Antibody Fv design against Ruminobacter aspartate dehydrogenase

The target was aspartate dehydrogenase from Ruminobacter, possibly a single domain of it: MGLFDSLFARRRIKQTPYDPKIEEPVLRIGICTGEKVAGFSNLRNGHFREVMLITSDKELDEFCRRYDVDRKSIKEITAG

The starting Fv, numbered sequentially along its heavy (H:) and light (L:) chains, was: VH: EVQLQQSGPELVKPGASVKVSCKASGYISSGDLIYWVKQNHGESLEWIAYIITGNGRTFYNQKFQGKATVTLDKSSSTAFMHLNSLTSEDSAVYYCARYSKRFDFWGQGTLVTVSA VL: QAVVTQESALTTSPGETVTLTCRSSTGADSDDQIFNWVQEKPDHLFSGLIGVNNIRAPGVPARFSGSLTGDKAVLTITGAQTEDEAIYFCALHYGNQEVFGGGTKLTVL

Folding the sequences together gives this model.
């Protein structure tokens, strides 16, 4: 891949940001299955909106990049 | 315990720029926000912007877009607010504050006076 | 643009329970609005009081509590003290914007 090709490929990934005042990023881990779902919990009522199934670290990085999430801020929760 | 120390007062001419600093001491979580607020004539408060300390993502009051630019230097735990093209209407006291699901710690304020 | 309305002034006495109100003009559901309470004491000494889910800021006495009803946030001081004399600002977050109320001056006599 040439230098000019890499420059054109460096367009910004579209971001779908969340509102950090309304919700917080959460990784939900199923009790029985171990299935990981990334999403956001509403800070007022605790409602979890599912966004992305996570099957690898690469997919978790993609979630963070797409939604402009700081990976270190993600809370892990378990649910049945 | 977190403390926020702001830079000292600024006396500047119309058209100039000013950069206010807000240095945090103590532990700041990556999910915390640093707010910038303007107090007009010791009375009303206006929100300017906030920045997420972990990744530097910013949110602006639409009224201040183009006027204010906020940044974060993570290595020094210091947030900055740059105000450009100053007019007398920008004369105010400017505060930074930490927000973690509630406001908790506020800086002491930075007086900016724009005088011909 | 959203507007936040607060009482301009209230007077109470030590030991009394006083309520301060903060009403938004948005008409939005309470789950889409965040209210915060901030105290300004003389010489522009700002402190946070109440945040999301009525969480008190560190060091805030238990006599301060918050509640929500529809488009109204309420700050309650149960057993007001003379040191509670201050200006109380409400901040509304809605639609990725923040708006402060005009502040309520609380006098404790």
């Amino acid at each position: 891949m040439g230098l000019f090709d890499s420059l054109f490929a460096r367009r910004r990934i579209k971001q779908t940001p969340y509102d950090p005042k309304i919700e917080e990023p959460v990784l939900r881990i199923g009790i029985c299955t171990g299935e990981k779902v990334a999403g956001f919990s509403n800070l007022r009522n605790g409602h979890f909106r599912e966004v992305m199934l996570i099957t690898s670290d690469k997919e978790l990085d993609e979630f963070c990049r797409r939604y402009d999430v700081d990976r270190k801020s993600i809370k892990e929760i378990t649910a049945g | 315990e977190v403390q926020l120390q702001q830079s000292g007062p600024e006396l500047v001419k119309p058209g100039a720029s000013v950069k206010v600093s807000c240095k945090a001491s103590g532990y700041i979580s990556s999910g915390d926000l640093i707010y910038w607020v303007k107090q007009n004539h010791g009375e009303s408060l206006e929100w300017i912007a906030y920045i997420i300390t972990g990744n530097g993502r910013t949110f602006y009051n639409q009224k201040f877009q183009g006027k204010a630019t906020v940044t974060l230097d993570k290595s020094s735990s210091t947030a900055f607010m740059h105000l450009n093209s100053l007019t007398s209407e920008d004369s105010a006291v400017y505060y930074c504050a930490r927000y973690s699901k509630r406001f908790d710690f506020w800086g002491q304020g930075t007086l900016v006076t724009v005088s011909a | 643009q959203a507007v936040v309305t607060q009482e301009s002034a209230l007077t109470t006495s030590p030991g009394e329970t006083v309520t301060l109100t903060c009403r938004s003009s948005t008409g939005a559901d309470s789950d889409d609005q965040i209210f915060n309470w901030v105290q300004e004491k003389p010489d522009h000494l700002f402190s946070g009081l109440i945040g999301v889910n009525n969480i008190r800021a560190p060091g805030v006495p238990a006599r301060f509590s918050g509640s929500l009803t529809g488009d109204k946030a309420v700050l309650t001081i149960t057993g007001a003290q003379t040191e509670d004399e201050a200006i109380y600002f409400c901040a509304l977050h809605y639609g990725n914007q923040e708006v402060f109320g005009g502040g309520t001056k609380l006098t404790v006599l």

All structures and binding changes here were computed predictions, not measurements.

The first candidate, H:p.Arg57Lys with L:p.Ser30Ala, was predicted to bind more weakly than the starting design. H:Arg57 had formed a salt bridge with target Asp68 and a hydrogen bond to the target Tyr18 backbone, while L:Ser30 shared a backbone hydrogen bond with target Arg44. The variant could not be placed reliably, so the cause remained unclear.

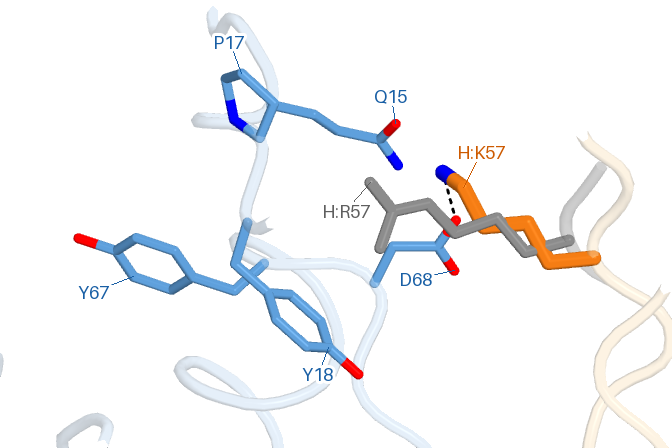
H:p.Arg57Lys is shown with the old side chain gray, the new one orange, and target residues including Pro17, Tyr18 and Asp68 blue. Throughout, dashed lines are the polar contacts of just the one model drawn; the description keeps to bonds found in a majority of the models.

Following H:p.Gly54Val and H:p.Tyr99Arg, predicted affinity decreased sharply from the running best. H:Gly54 had grazed target Asp70, and H:Tyr99 had rested against target Lys21. Arginine beside that lysine might have been repelled, but there was no dependable pose to check.

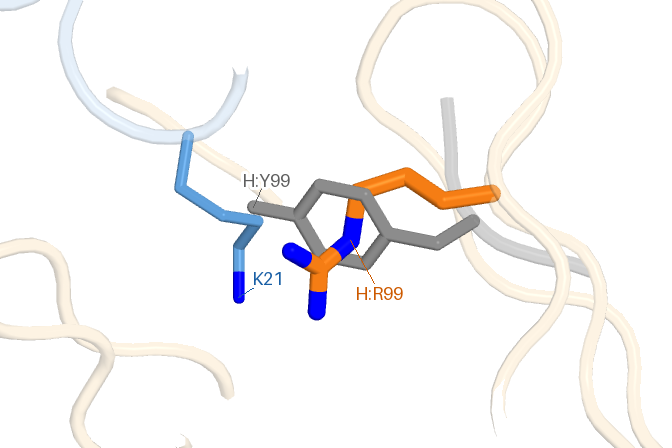
H:p.Tyr99Arg is shown near target Lys21, with the variant laid onto the earlier pose.

Introduced into the running best, H:p.Gly54Lys and L:p.Ile34Trp produced a large loss in modelled binding. L:Ile34 had nestled against target Ile22 and Arg44, where tryptophan may have been too bulky. Losing the flexible glycine was another possibility, and the pose was again uncertain.

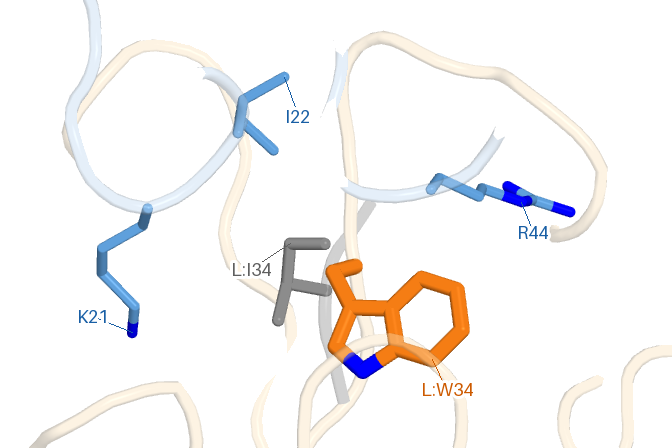
L:p.Ile34Trp is shown with target Lys21, Ile22 and Arg44.

Under H:p.Tyr35Ile and H:p.Asn55Thr, predicted affinity went up. In CDR-H2, H:Asn55 had hydrogen-bonded to the target Asp68 backbone, whereas threonine lay against target Asp68, Val69 and Asp70. Its compact, branched side chain may have fitted this loop better. H:Ile35 gave up the tyrosine's hydrogen bond to target Lys21. The pair became part of the running best, with their separate contributions unknown.

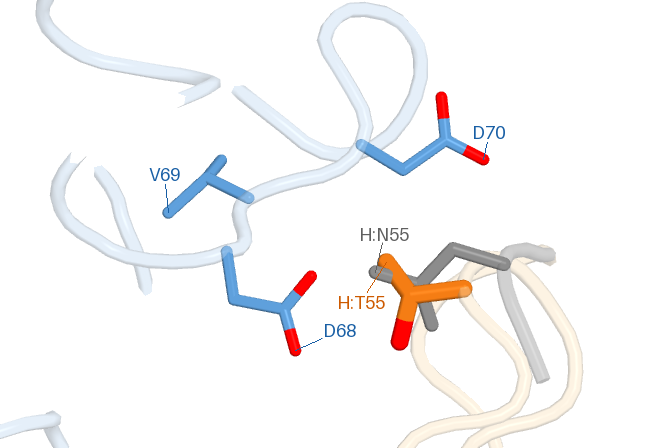
H:p.Asn55Thr is shown with target Asp68, Val69 and Asp70.

The candidate with L:p.Asn96Phe and L:p.Glu98Asp was expected to bind more strongly than the running best. In CDR-L3, L:Asn96 had hardly reached target Asp19, but phenylalanine covered both it and target Tyr18. L:Asp98 kept the salt bridge to target Lys21 on a shorter, less flexible side chain. Either could have helped, and both were carried forward.

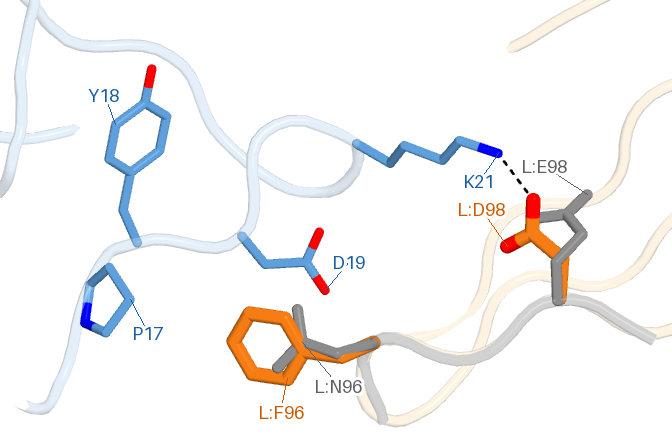
L:p.Asn96Phe and L:p.Glu98Asp are shown with target Tyr18, Asp19 and Lys21.

After H:p.Tyr99Ala and L:p.Asp29Tyr, computed affinity fell far below that of the running best. Alanine removed most of the CDR-H3 tyrosine's contact with target Lys21, and L:Tyr29 offered only packing against target Arg44 where aspartate had made a salt bridge. Both basic residues thus seemed to lose a useful partner.

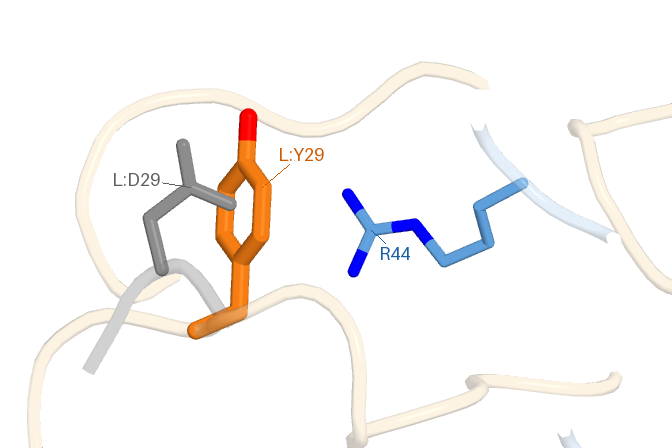
L:p.Asp29Tyr is shown beside target Arg44.

Added to the running best, H:p.Gly31Ser and L:p.Asp98Asn produced a loss in predicted binding. H:Ser31, like the glycine, only brushed target Ser73. L:Asn98 reduced the salt bridge with target Lys21 to a hydrogen bond. Because asparagine is close to aspartate in shape, the missing charge was the likelier cause.

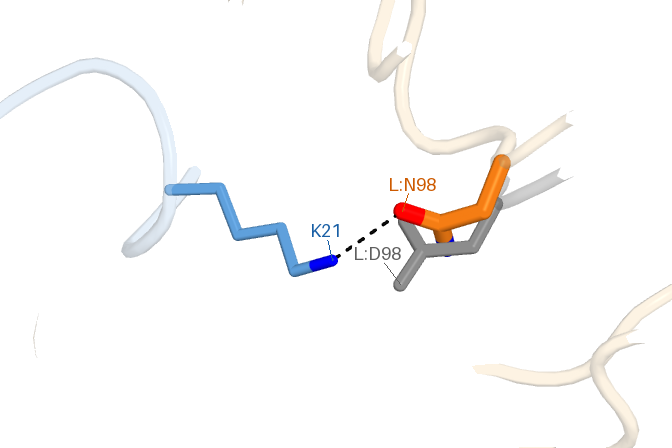
L:p.Asp98Asn is shown beside target Lys21.

With L:p.Asp32Gly and L:p.Phe96Asn, modelled affinity held steady, and the running best was retained. Neither L:Asp32 nor its replacement made much contact with target Ile22. Returning to L:Asn96 removed the ring's packing against target Tyr18 and Asp19, hinting that the earlier gain owed more to L:Asp98, although compensation by the glycine was possible.

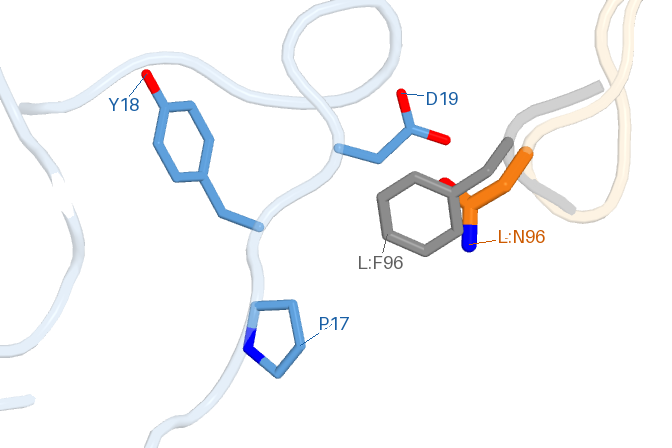
L:p.Phe96Asn is shown with target Pro17, Tyr18 and Asp19.

The H:p.Tyr99Phe and L:p.Asn53Leu candidate was predicted to bind far more weakly than the running best. H:Phe99 still leaned on target Lys21. In CDR-L2, L:Leu53 contacted target Leu43 and Arg44 but lost asparagine's hydrogen bond to the Leu43 backbone. Covering a polar backbone group without bonding to it may have been costly. H:Tyr50 and H:Phe59 also lost their packing against target Pro20.

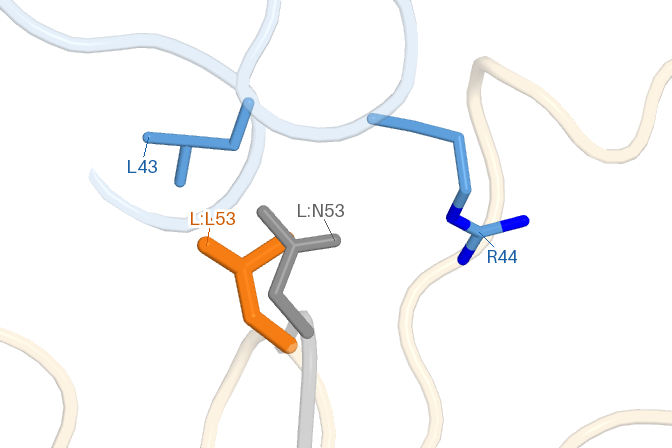
L:p.Asn53Leu is shown with target Leu43 and Arg44, with the old binder laid onto the new pose.

Following H:p.Tyr99Phe and L:p.Asp31Glu, expected affinity decreased relative to the running best. The longer L:Glu31 kept the hydrogen bonds to target Asn42 and Asn45 and added one to target His47, yet some CDR-H2 packing disappeared. H:Phe99 again stayed against target Lys21. Its presence in both losses suggested a role for the tyrosine hydroxyl, though no contact revealed one.

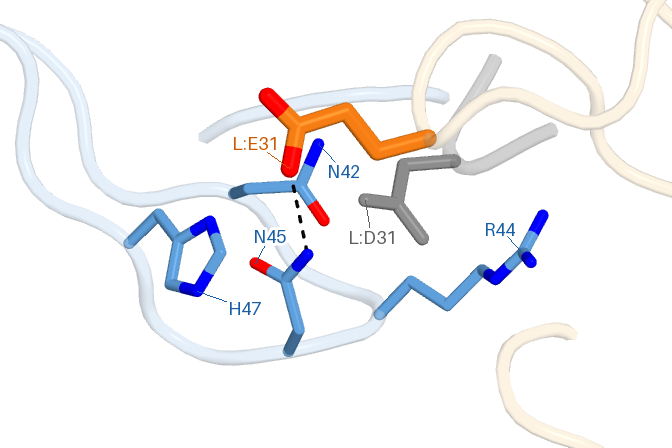
L:p.Asp31Glu is shown with target Asn42, Asn45 and His47.

Placed in the running best, L:p.Gln33Met and L:p.Phe96Asn produced no net change in computed binding and were not kept. L:Met33 preserved the backbone hydrogen bond to target Arg44, which apparently did not need glutamine's side chain. Removing the ring from target Tyr18 and Asp19 was again tolerated.

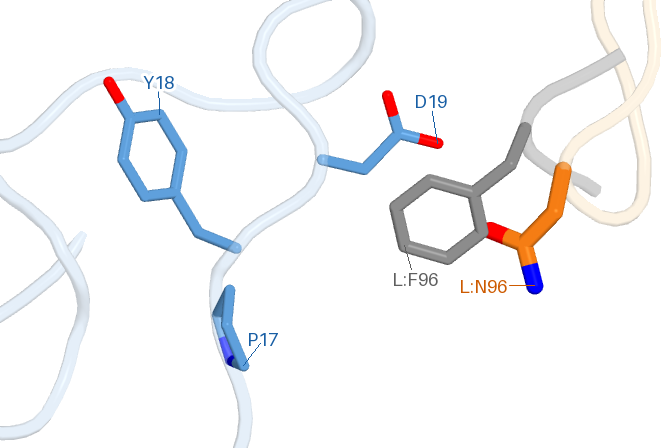
L:p.Phe96Asn is shown near target Pro17, Tyr18 and Asp19.

Under H:p.Arg57Met and L:p.Ser30Gly, predicted affinity stayed level, leaving the running best unchanged. H:Met57 lost the salt bridge but still lay along target Pro17 and Asp68, and L:Gly30 kept the backbone hydrogen bond to target Arg44. The charge on H:Arg57 therefore looked dispensable, unless new contacts, such as a backbone bond between L:Ala28 and target Arg44, offset its loss.

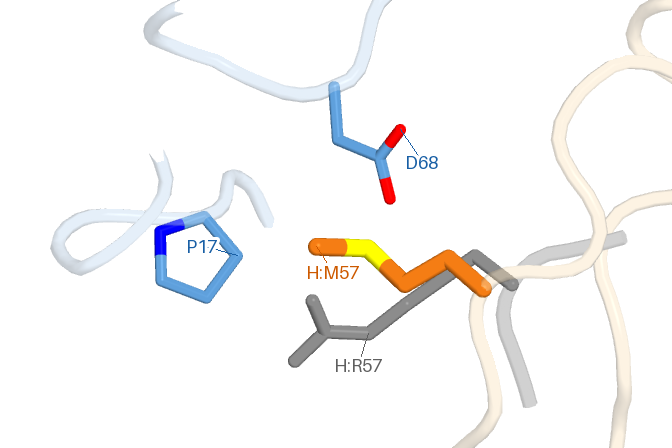
H:p.Arg57Met is shown with target Pro17 and Asp68.

The candidate carrying H:p.Arg102Thr and L:p.Phe35Val was expected to bind more strongly than the running best. Neither position touched the target consistently, before or after, so direct contacts did not explain the result. Smaller side chains may have let nearby loops settle differently: H:Arg57 gained a hydrogen bond to target Gln15 and L:Asn53 one to target Arg44, although H:Lys101 lost a salt bridge with target Glu24. Both replacements were carried forward.

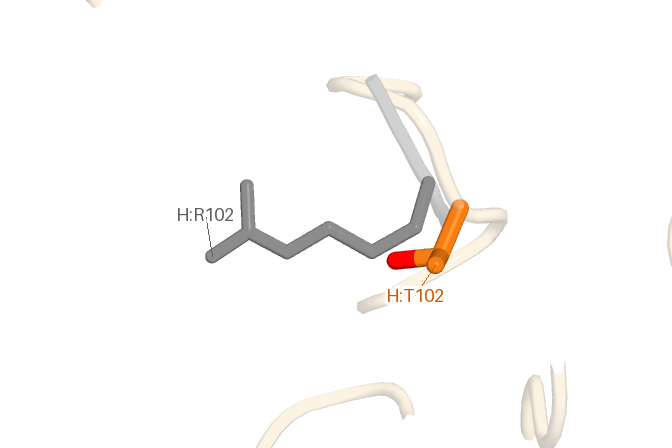
H:p.Arg102Thr is shown with no target residue close enough to draw.

After H:p.Ile52Trp and L:p.Asp32Phe, modelled affinity dropped steeply from the running best. H:Ile52 had sat against target Pro20, whereas tryptophan met target Tyr18 and Val69 instead, perhaps being too large for the original spot. L:Phe32 only skimmed the target, and both newly gained hydrogen bonds vanished.

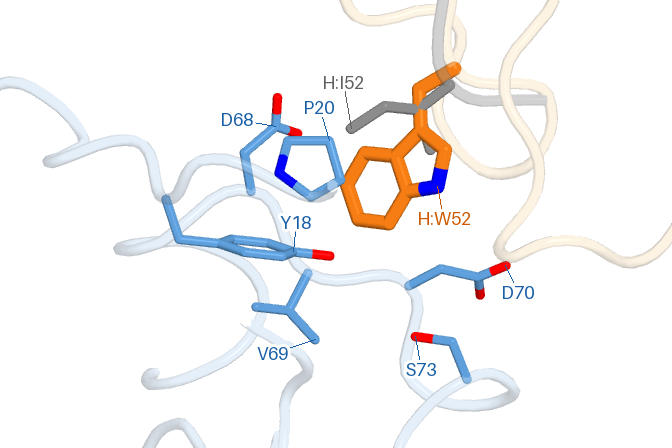
H:p.Ile52Trp is shown among target residues including Tyr18, Pro20 and Val69.

Introduced into the running best, H:p.Leu33Phe and H:p.Ile52Val produced a loss in predicted binding. H:Phe33 kept leucine's contacts with target Pro20 and Lys21, but the shorter H:Val52 scarcely reached that proline, and H:Tyr50 slipped off it. Together with the tryptophan result, this suggested that isoleucine's size suited the site.

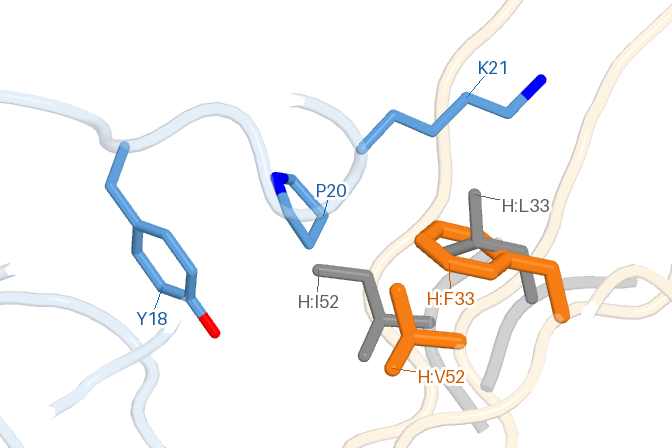
H:p.Leu33Phe and H:p.Ile52Val are shown with target Tyr18, Pro20 and Lys21.

The best design overall combined H:p.Tyr35Ile, H:p.Asn55Thr, H:p.Arg102Thr, L:p.Phe35Val, L:p.Asn96Phe and L:p.Glu98Asp. It was predicted to bind far better than the start, with moderate confidence in the modelled interface.

Its sequence was: VH: EVQLQQSGPELVKPGASVKVSCKASGYISSGDLIIWVKQNHGESLEWIAYIITGTGRTFYNQKFQGKATVTLDKSSSTAFMHLNSLTSEDSAVYYCARYSKTFDFWGQGTLVTVSA VL: QAVVTQESALTTSPGETVTLTCRSSTGADSDDQIVNWVQEKPDHLFSGLIGVNNIRAPGVPARFSGSLTGDKAVLTITGAQTEDEAIYFCALHYGFQDVFGGGTKLTVL

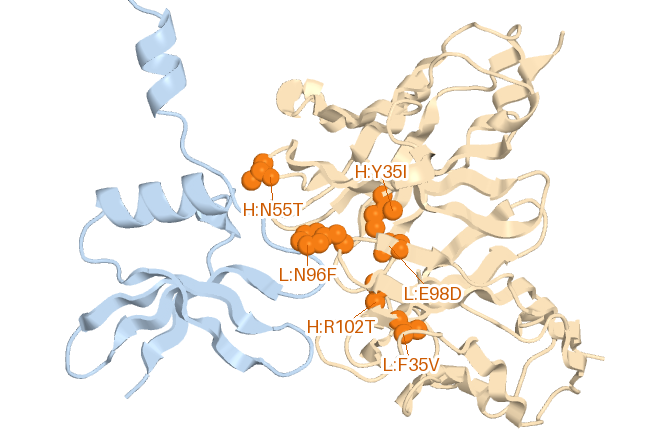
The final complex is shown with the target pale blue, the binder pale orange, and side chains that differ from the start as orange spheres.

Since replacements always came in pairs, preferences at single positions remained inferences. Around target Lys21, the predictions favored an acid at L:Asp98 and tyrosine at H:Tyr99, alongside the untested L:His93. At target Pro20, they favored a hydrophobic cluster of H:Leu33, H:Tyr50, H:Ile52 and H:Phe59, with compact H:Thr55 against target Asp68 to Asp70. Along target Asn42 to Asn45, they favored the short acids L:Asp29 and L:Asp31, the hydrogen-bonding amide of L:Asn53 and the aliphatic L:Ile34. Away from direct contact, the smaller pair H:Thr102 and L:Val35 was preferred.

The predictions left some latitude at H:Arg57, L:Gln33 and L:Phe96. They favored avoiding tryptophan at H:Ile52 or L:Ile34, larger residues at H:Gly54, replacement of H:Tyr99, and changes that uncovered target Pro20 or took charged or polar partners from target Lys21, Arg44 or the Leu43 backbone.